# Fitting a helical minibinder to a sugar-phosphate isomerase

This site mixes exposed hydrophobic side chains with charged ones, notably arginines. A binder must cover the greasy surface while offering partners to the polar groups it takes out of water. The target is an RpiB/LacA/LacB family sugar-phosphate isomerase from the Patescibacteria group, and the binder is a 65-residue miniprotein that meets it with two helices.

Target sequence: MNHKPPIFIGADHAGWELKQAIKKYFFDSGYDVTDFGNLDLDPNDDYPDFALAVAQNVAAVENARGFLFCGSAQGMVMCANKVKGIRAALGWSINAARSSRRHNDANILCLPARDLALSLARQIVDLWLFTPKSSEERHARRVQKIAEYEAQQTN

Starting binder: DEEEIEALKEILDKADKAAAKMARVVREMAANGEDKEIVDKLKKALYEFQDAIDELDDAIDELEQ

Co-folded model of the target and the binder:
Amino acid sequence: MNHKPPIFIGADHAGWELKQAIKKYFFDSGYDVTDFGNLDLDPNDDYPDFALAVAQNVAAVENARGFLFCGSAQGMVMCANKVKGIRAALGWSINAARSSRRHNDANILCLPARDLALSLARQIVDLWLFTPKSSEERHARRVQKIAEYEAQQTN
Amino acid sequence: DEEEIEALKEILDKADKAAAKMARVVREMAANGEDKEIVDKLKKALYEFQDAIDELDDAIDELEQ
Repeated sequence: MNHKPPIFIGADHAGWELKQAIKKYFFDSGYDVTDFGNLDLDPNDDYPDFALAVAQNVAAVENARGFLFCGSAQGMVMCANKVKGIRAALGWSINAARSSRRHNDANILCLPARDLALSLARQIVDLWLFTPKSSEERHARRVQKIAEYEAQQTN
Repeated sequence: DEEEIEALKEILDKADKAAAKMARVVREMAANGEDKEIVDKLKKALYEFQDAIDELDDAIDELEQ
């Protein structure tokens, strides 16, 4: 299993500091990380700009993984999931992050910076990157229903 | 029994944290160029541990229904 996928990251102002810390963590570990911003802390930025950039690139690159950081991360999840092929999940705990890989084949994890200390965020991203999807049929069947709905959409 | 379910949930929480620690150790060993066969054995152990965590998680869900 490949544990060094291309990694795409993004954050609004509320998640910016956590993004910078996790970016360094991944870089020091030898990951190929592309940062879609915000590159500077801008208290007036809007999270969809970063969610869409990350999601579109994750959807375009086989086996890529994305991380999005903001305050509650709810908007990041909602926005990223508008991109066809994206399964964005909210990563508020180690169990939630692990389950998003096992059950839902998530390819983007959204971290609520307001609720996560850096040490917990590191545990979450480490386990999430090493967690393969489950081979159980019921999980694949459920995710496939999402994919089938997406294929029906013309736009 | 609610006491038994809560004990299993505490075990699940500790298992998730242990899996996260193991993932970090494996990543660091791989980044440091440790013996690839040893790193691969630890990755396999982590994957098998996650299967066991899935079984525990499922069992707790059944007990709560």

All structures and binding outcomes here are computed predictions, not measurements. Each design is built from the reference, the best binder so far, and compared with it. Residues belong to the binder unless labeled as the target's.

## Design 1: A20I+Q50Y

The binder bearing A20I+Q50Y is predicted to engage the target far less tightly than the reference does. Originally, A20 lies against target Q123 and L127, and Q50 hydrogen-bonds to target T131. The mutant has no reliable bound structure; either larger side chain might crowd the interface.

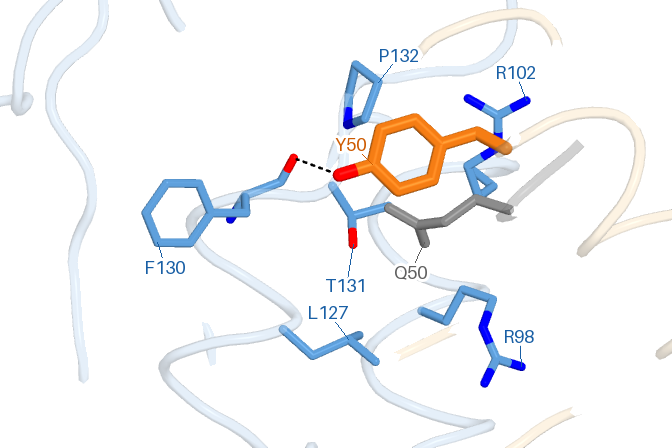
Q50Y near target R98 and T131, with the old side chain gray, the new one orange and target residues blue. Each close-up shows one of several predicted models, with close polar atoms joined by dashes; some don't hold up in repeat predictions, and the text doesn't count them.

## Design 2: R24Y

With R24Y, the modeled binder is about as tight as the reference, which stays. Arginine and tyrosine both only graze target Y25 and D126, suggesting a peripheral position.

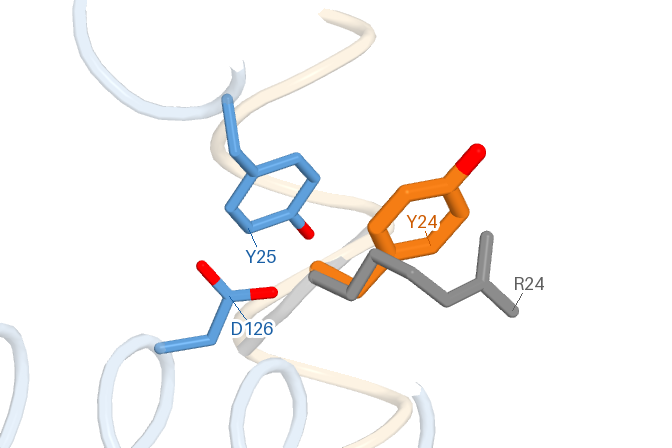
R24Y beside target Y25 and D126.

## Design 3: R27P+Y47L

Engineered into the reference, R27P+Y47L greatly loosens predicted binding. It removes R27's salt bridge to target D126 and hydrogen bonds to target Y25 and S29, along with Y47's hydrogen bond to target H3. No trustworthy complex emerges. Proline may also distort helix 1, but the mutations' effects cannot be separated here.

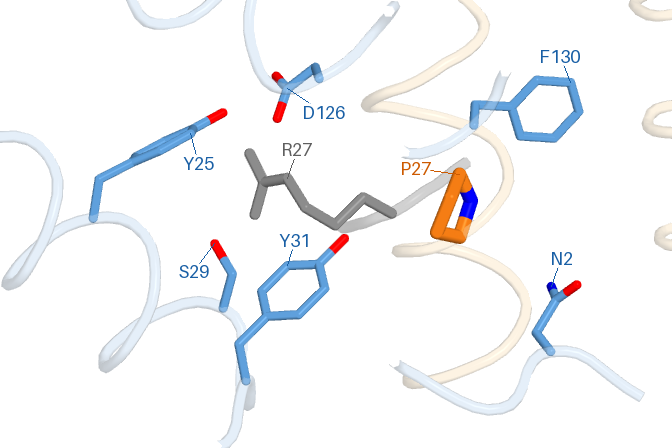
R27P near target Y25, S29, Y31 and D126.

## Design 4: Y47S

The Y47S binder is expected to hold the target about as tightly as the reference does, and is not kept. Serine gives up tyrosine's contacts with target M1 and H3 and only brushes target P132, while K43 gains contact with target F130. The ring appears dispensable.

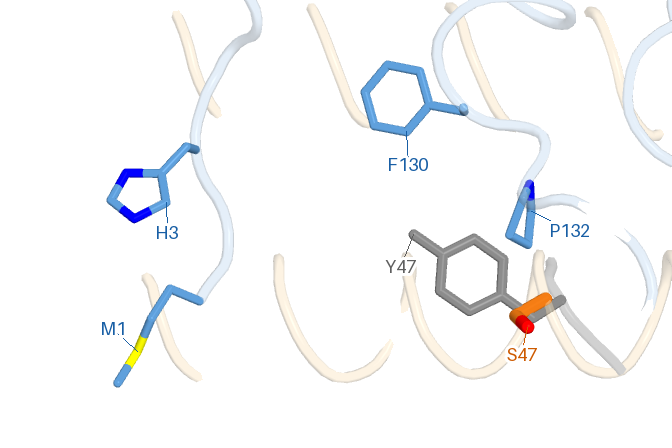
Y47S with target M1, H3, F130 and P132.

## Design 5: I53L

Next comes I53L, which yields a tighter predicted binder than the reference. Both isomers rest against target R98 from helix 2. Elsewhere, R24 meets target D126 and K43 meets target F130, while A20 leaves target L127. Leucine favors helices more than isoleucine does and may let the binder settle differently. I53L is carried forward.

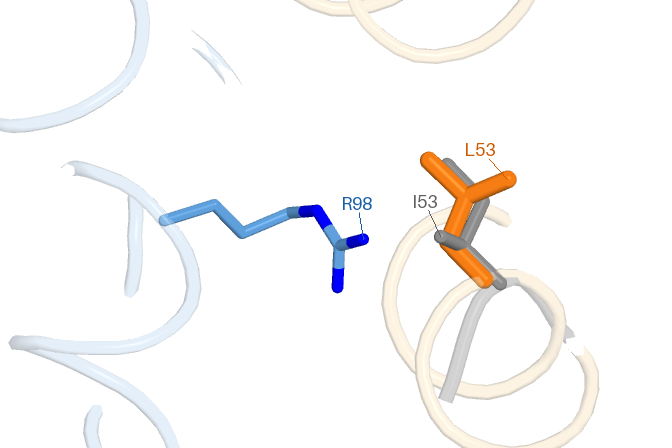
I53L beside target R98.

## Design 6: A19F+R24M

Introducing A19F+R24M sharply weakens computed binding. In the reference, A19 touches target L127 and R24 touches target D126; the mutant cannot be placed with confidence. Since position 24 tolerates tyrosine in design 2, the bulky phenylalanine is the likelier cause, though it is not tested alone.

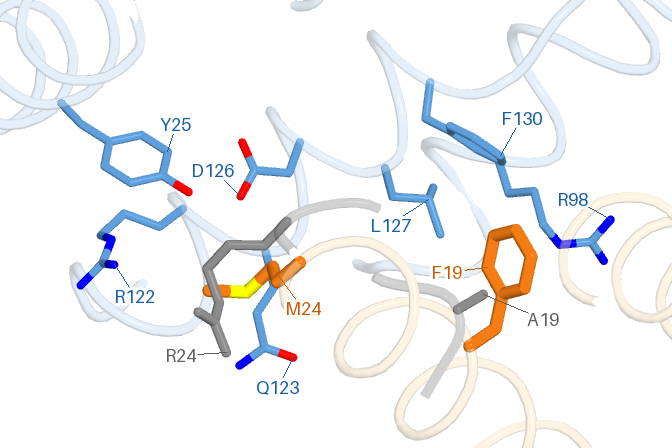
A19F+R24M near target D126, L127 and F130.

## Design 7: A20L+Q50E

The binder carrying A20L+Q50E is predicted to grip far less tightly than the reference. Before mutation, A20 sits against target I94 and Q123, and Q50 against target R98 and T131. Leucine may be too large, or glutamate costly to bury, but there is no dependable structure to decide.

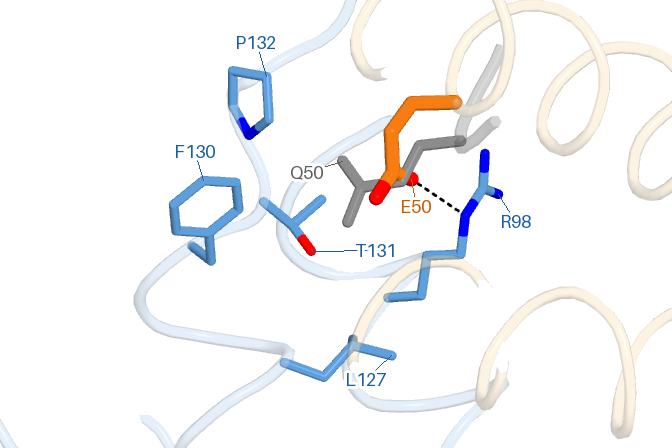
Q50E near target R98, F130 and T131.

## Design 8: R27N+Y47A

Evaluating R27N+Y47A gives a looser modeled binder than the reference. Asparagine hydrogen-bonds to target K4 and touches target F130, but forfeits the salt bridge to target D126. Alanine loses hold of target F130 and P132. Given the earlier tolerance of Y47S, the missing arginine probably matters more.

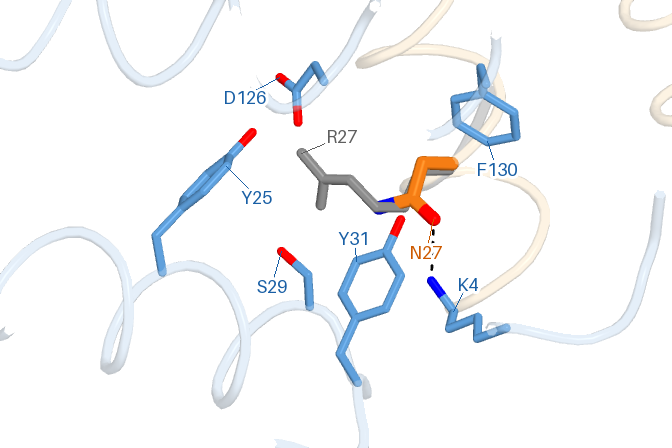
R27N with target K4, D126 and F130.

## Design 9: D51F+L53Q

Built into the reference, D51F+L53Q loosens predicted binding. Phenylalanine lies against target R102, where aspartate makes a salt bridge, and glutamine keeps leucine's contact with target R98. Losing the charge pair is a plausible cost, although position 53 also becomes more polar.

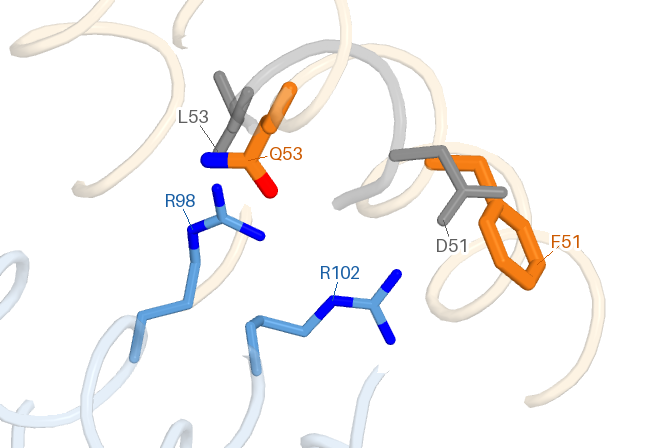
D51F+L53Q beside target R98 and R102.

## Design 10: L46Y+A52V

The binder bearing L46Y+A52V is computed to engage the target more tightly than the reference does. Tyrosine retains leucine's contact with target F130 and adds packing and a hydrogen bond with target T131, as Q50 loses its own bond there. Position 52 makes no lasting target contact either way, so tyrosine seems the likelier contributor, without being isolated. Both mutations join the reference.

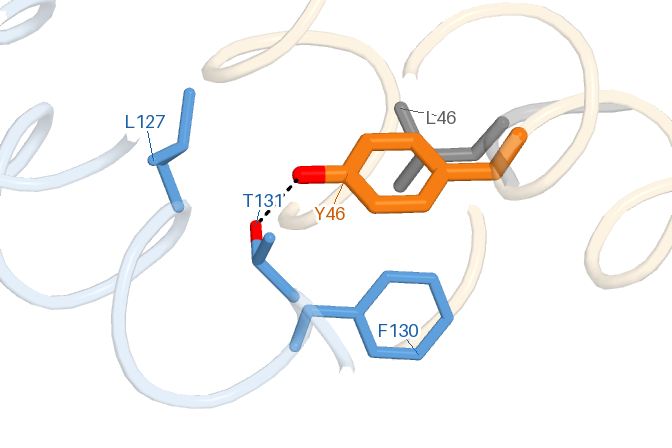
L46Y with target L127, F130 and T131.

## Design 11: Y47F+Q50E

With Y47F+Q50E, the result is a far looser predicted binder than the reference. Phenylalanine still touches target P132, and glutamate even gains a salt bridge to target R98 and a hydrogen bond to target T131. These contacts do not explain the loss; stripping water from the carboxylate may cost more than they repay.

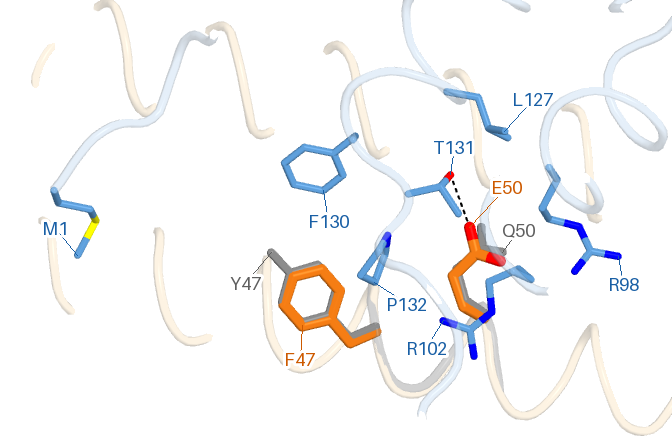
Y47F+Q50E near target R98, R102, T131 and P132.

## Design 12: A20Q+R24K

Adding A20Q+R24K greatly loosens modeled binding. The reference sets A20 against target Q123 and L127, and R24 against target D126, whereas the mutant finds no convincing placement. Lysine is a conservative replacement, so suspicion again falls on enlarging position 20.

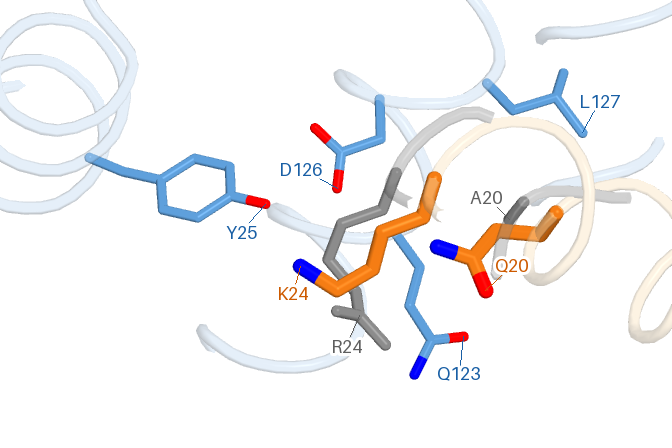
A20Q+R24K near target Q123, D126 and L127.

## Design 13: A23M

The A23M binder is expected to engage the target far less tightly than the reference does. A23 lies against target F130, and methionine alone is enough to leave the bound arrangement uncertain. Helix 1 probably approaches too closely here to fit a long side chain.

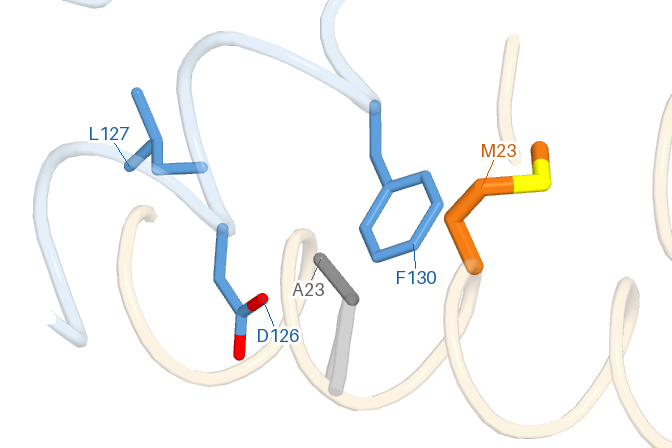
A23M with target D126, L127 and F130.

## Design 14: D16G+Y47L

Under evaluation is D16G+Y47L, and the resulting binder is predicted to be tighter than the reference. Glycine surrenders a hydrogen bond to target N95 and a salt bridge to target R98, while leucine maintains contact with target P132. L12 now reaches target N95, and R27 shifts its hydrogen bonding from target Y25 and S29 to target Y31. Helix 1 may be reseating, but neither mutation can be credited alone. Both are carried forward.

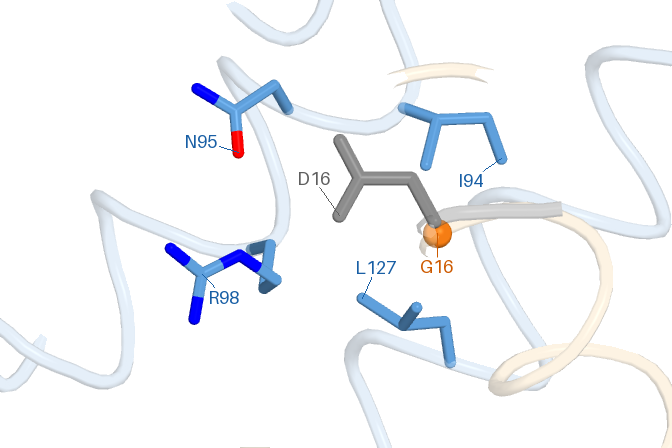
D16G near target I94, N95 and R98.

## Design 15: R27L+D57E

Engineered into the reference, R27L+D57E weakens computed binding. Leucine still touches target Y31 but loses the hydrogen bond to it and the salt bridge to target D126. E57 keeps aspartate's partners and adds hydrogen bonds to target S99 and H103, apparently without making up the difference.

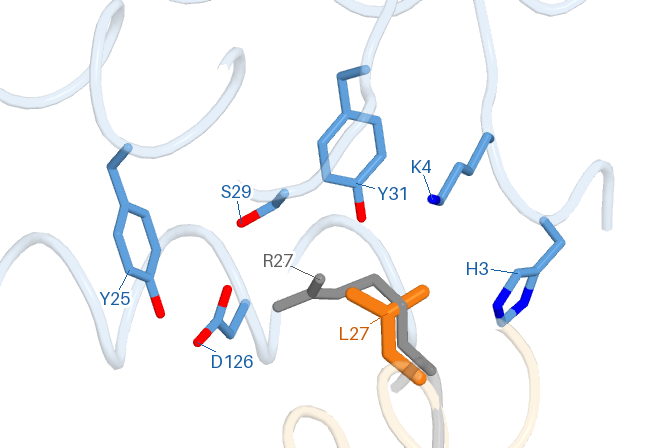
R27L with target K4, Y31 and D126.

## Design 16: R27P+Y46L

The binder carrying R27P+Y46L is modeled to hold less tightly than the reference. Proline keeps none of arginine's target contacts, and leucine retains target F130 but no longer reaches target T131. D57 also loses its salt bridge to target R98. Any of these losses could contribute.

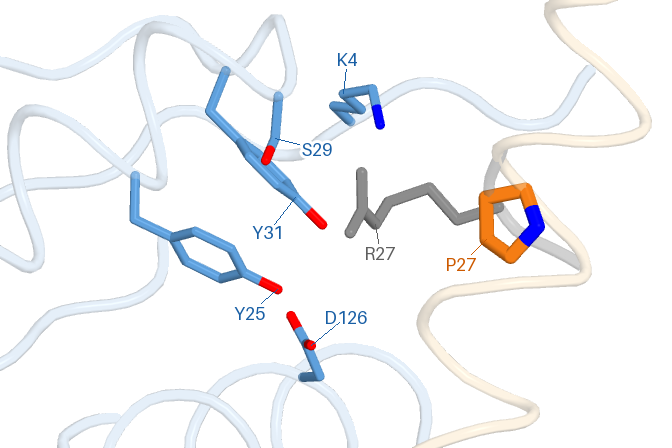
R27P near target K4, Y31 and D126.

## Design 17: R24E+R27Q

Testing R24E+R27Q gives a far looser predicted binder than the reference. Glutamine hydrogen-bonds to target Y31 and the backbone of target D126 but cannot form arginine's salt bridge. E24 meanwhile puts negative charge beside that same aspartate, so attraction probably turns into repulsion.

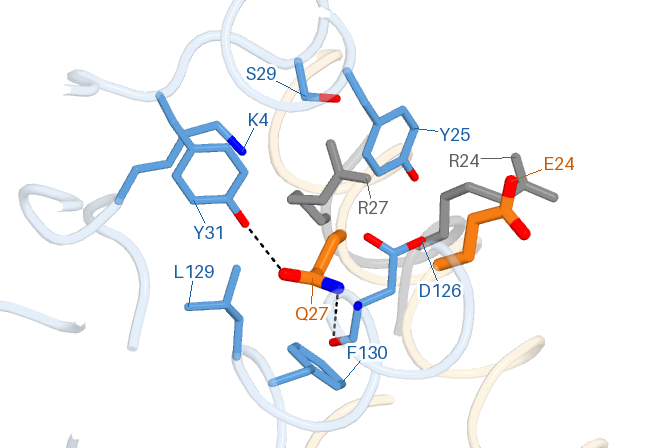
R24E+R27Q with target Y31, D126 and F130.

## Design 18: D13L+Y46I

Placed in the reference, D13L+Y46I loosens predicted binding. Position 13 loses only a glancing contact with target I94. Isoleucine, like leucine at position 46, touches target F130 without bonding to target T131, which again suggests that tyrosine's reach and hydroxyl are useful.

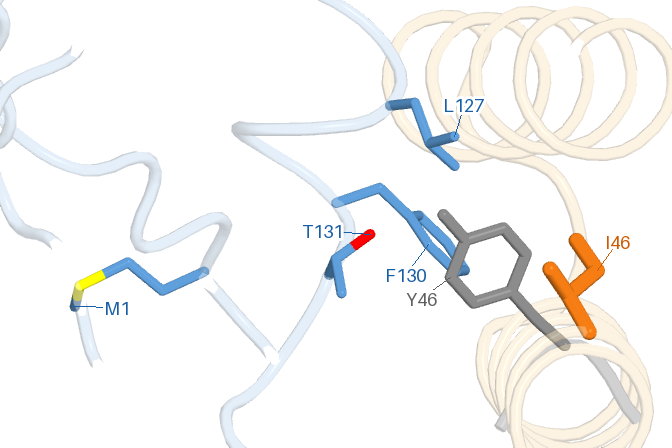
Y46I near target F130 and T131.

## What this target wants from a binder

The best binder is design 14, which carries D16G+L46Y+Y47L+A52V+I53L. Its modeled interface is confident, and it is predicted to bind far more tightly than the start.

Final binder: DEEEIEALKEILDKAGKAAAKMARVVREMAANGEDKEIVDKLKKAYLEFQDVLDELDDAIDELEQ

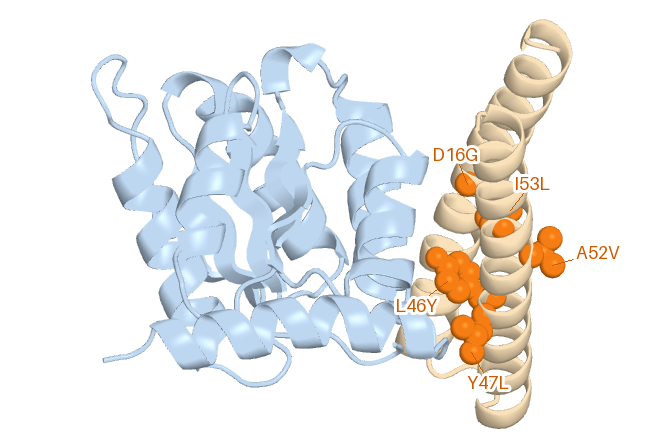
The final complex, with the target pale blue, the binder pale orange and side chains that differ from the start as orange spheres.

On helix 1, the predictions favor alanine at positions 19, 20 and 23, facing the patch around target Q123, L127 and F130. They also favor arginine at 27, which pairs with target D126 and hydrogen-bonds to target Y31. Every design replacing it fares worse, though always with a second mutation present.

On helix 2, they favor tyrosine at 46 to span target F130 and T131, with neutral glutamine at 50 and leucine at 53 against target R98. The acidic D51, D54, D57 and D58 complement target R98, R102 and R138, although D54 and D58 are never varied. Position 47 does not appear to need a ring, and leucine there is favored together with glycine at 16.

The predictions argue against bulk on the alanine face, proline at 27, negative charge near target D126 and glutamate at 50. Of these warnings, only the one against enlarging A23 rests on a mutation tested alone.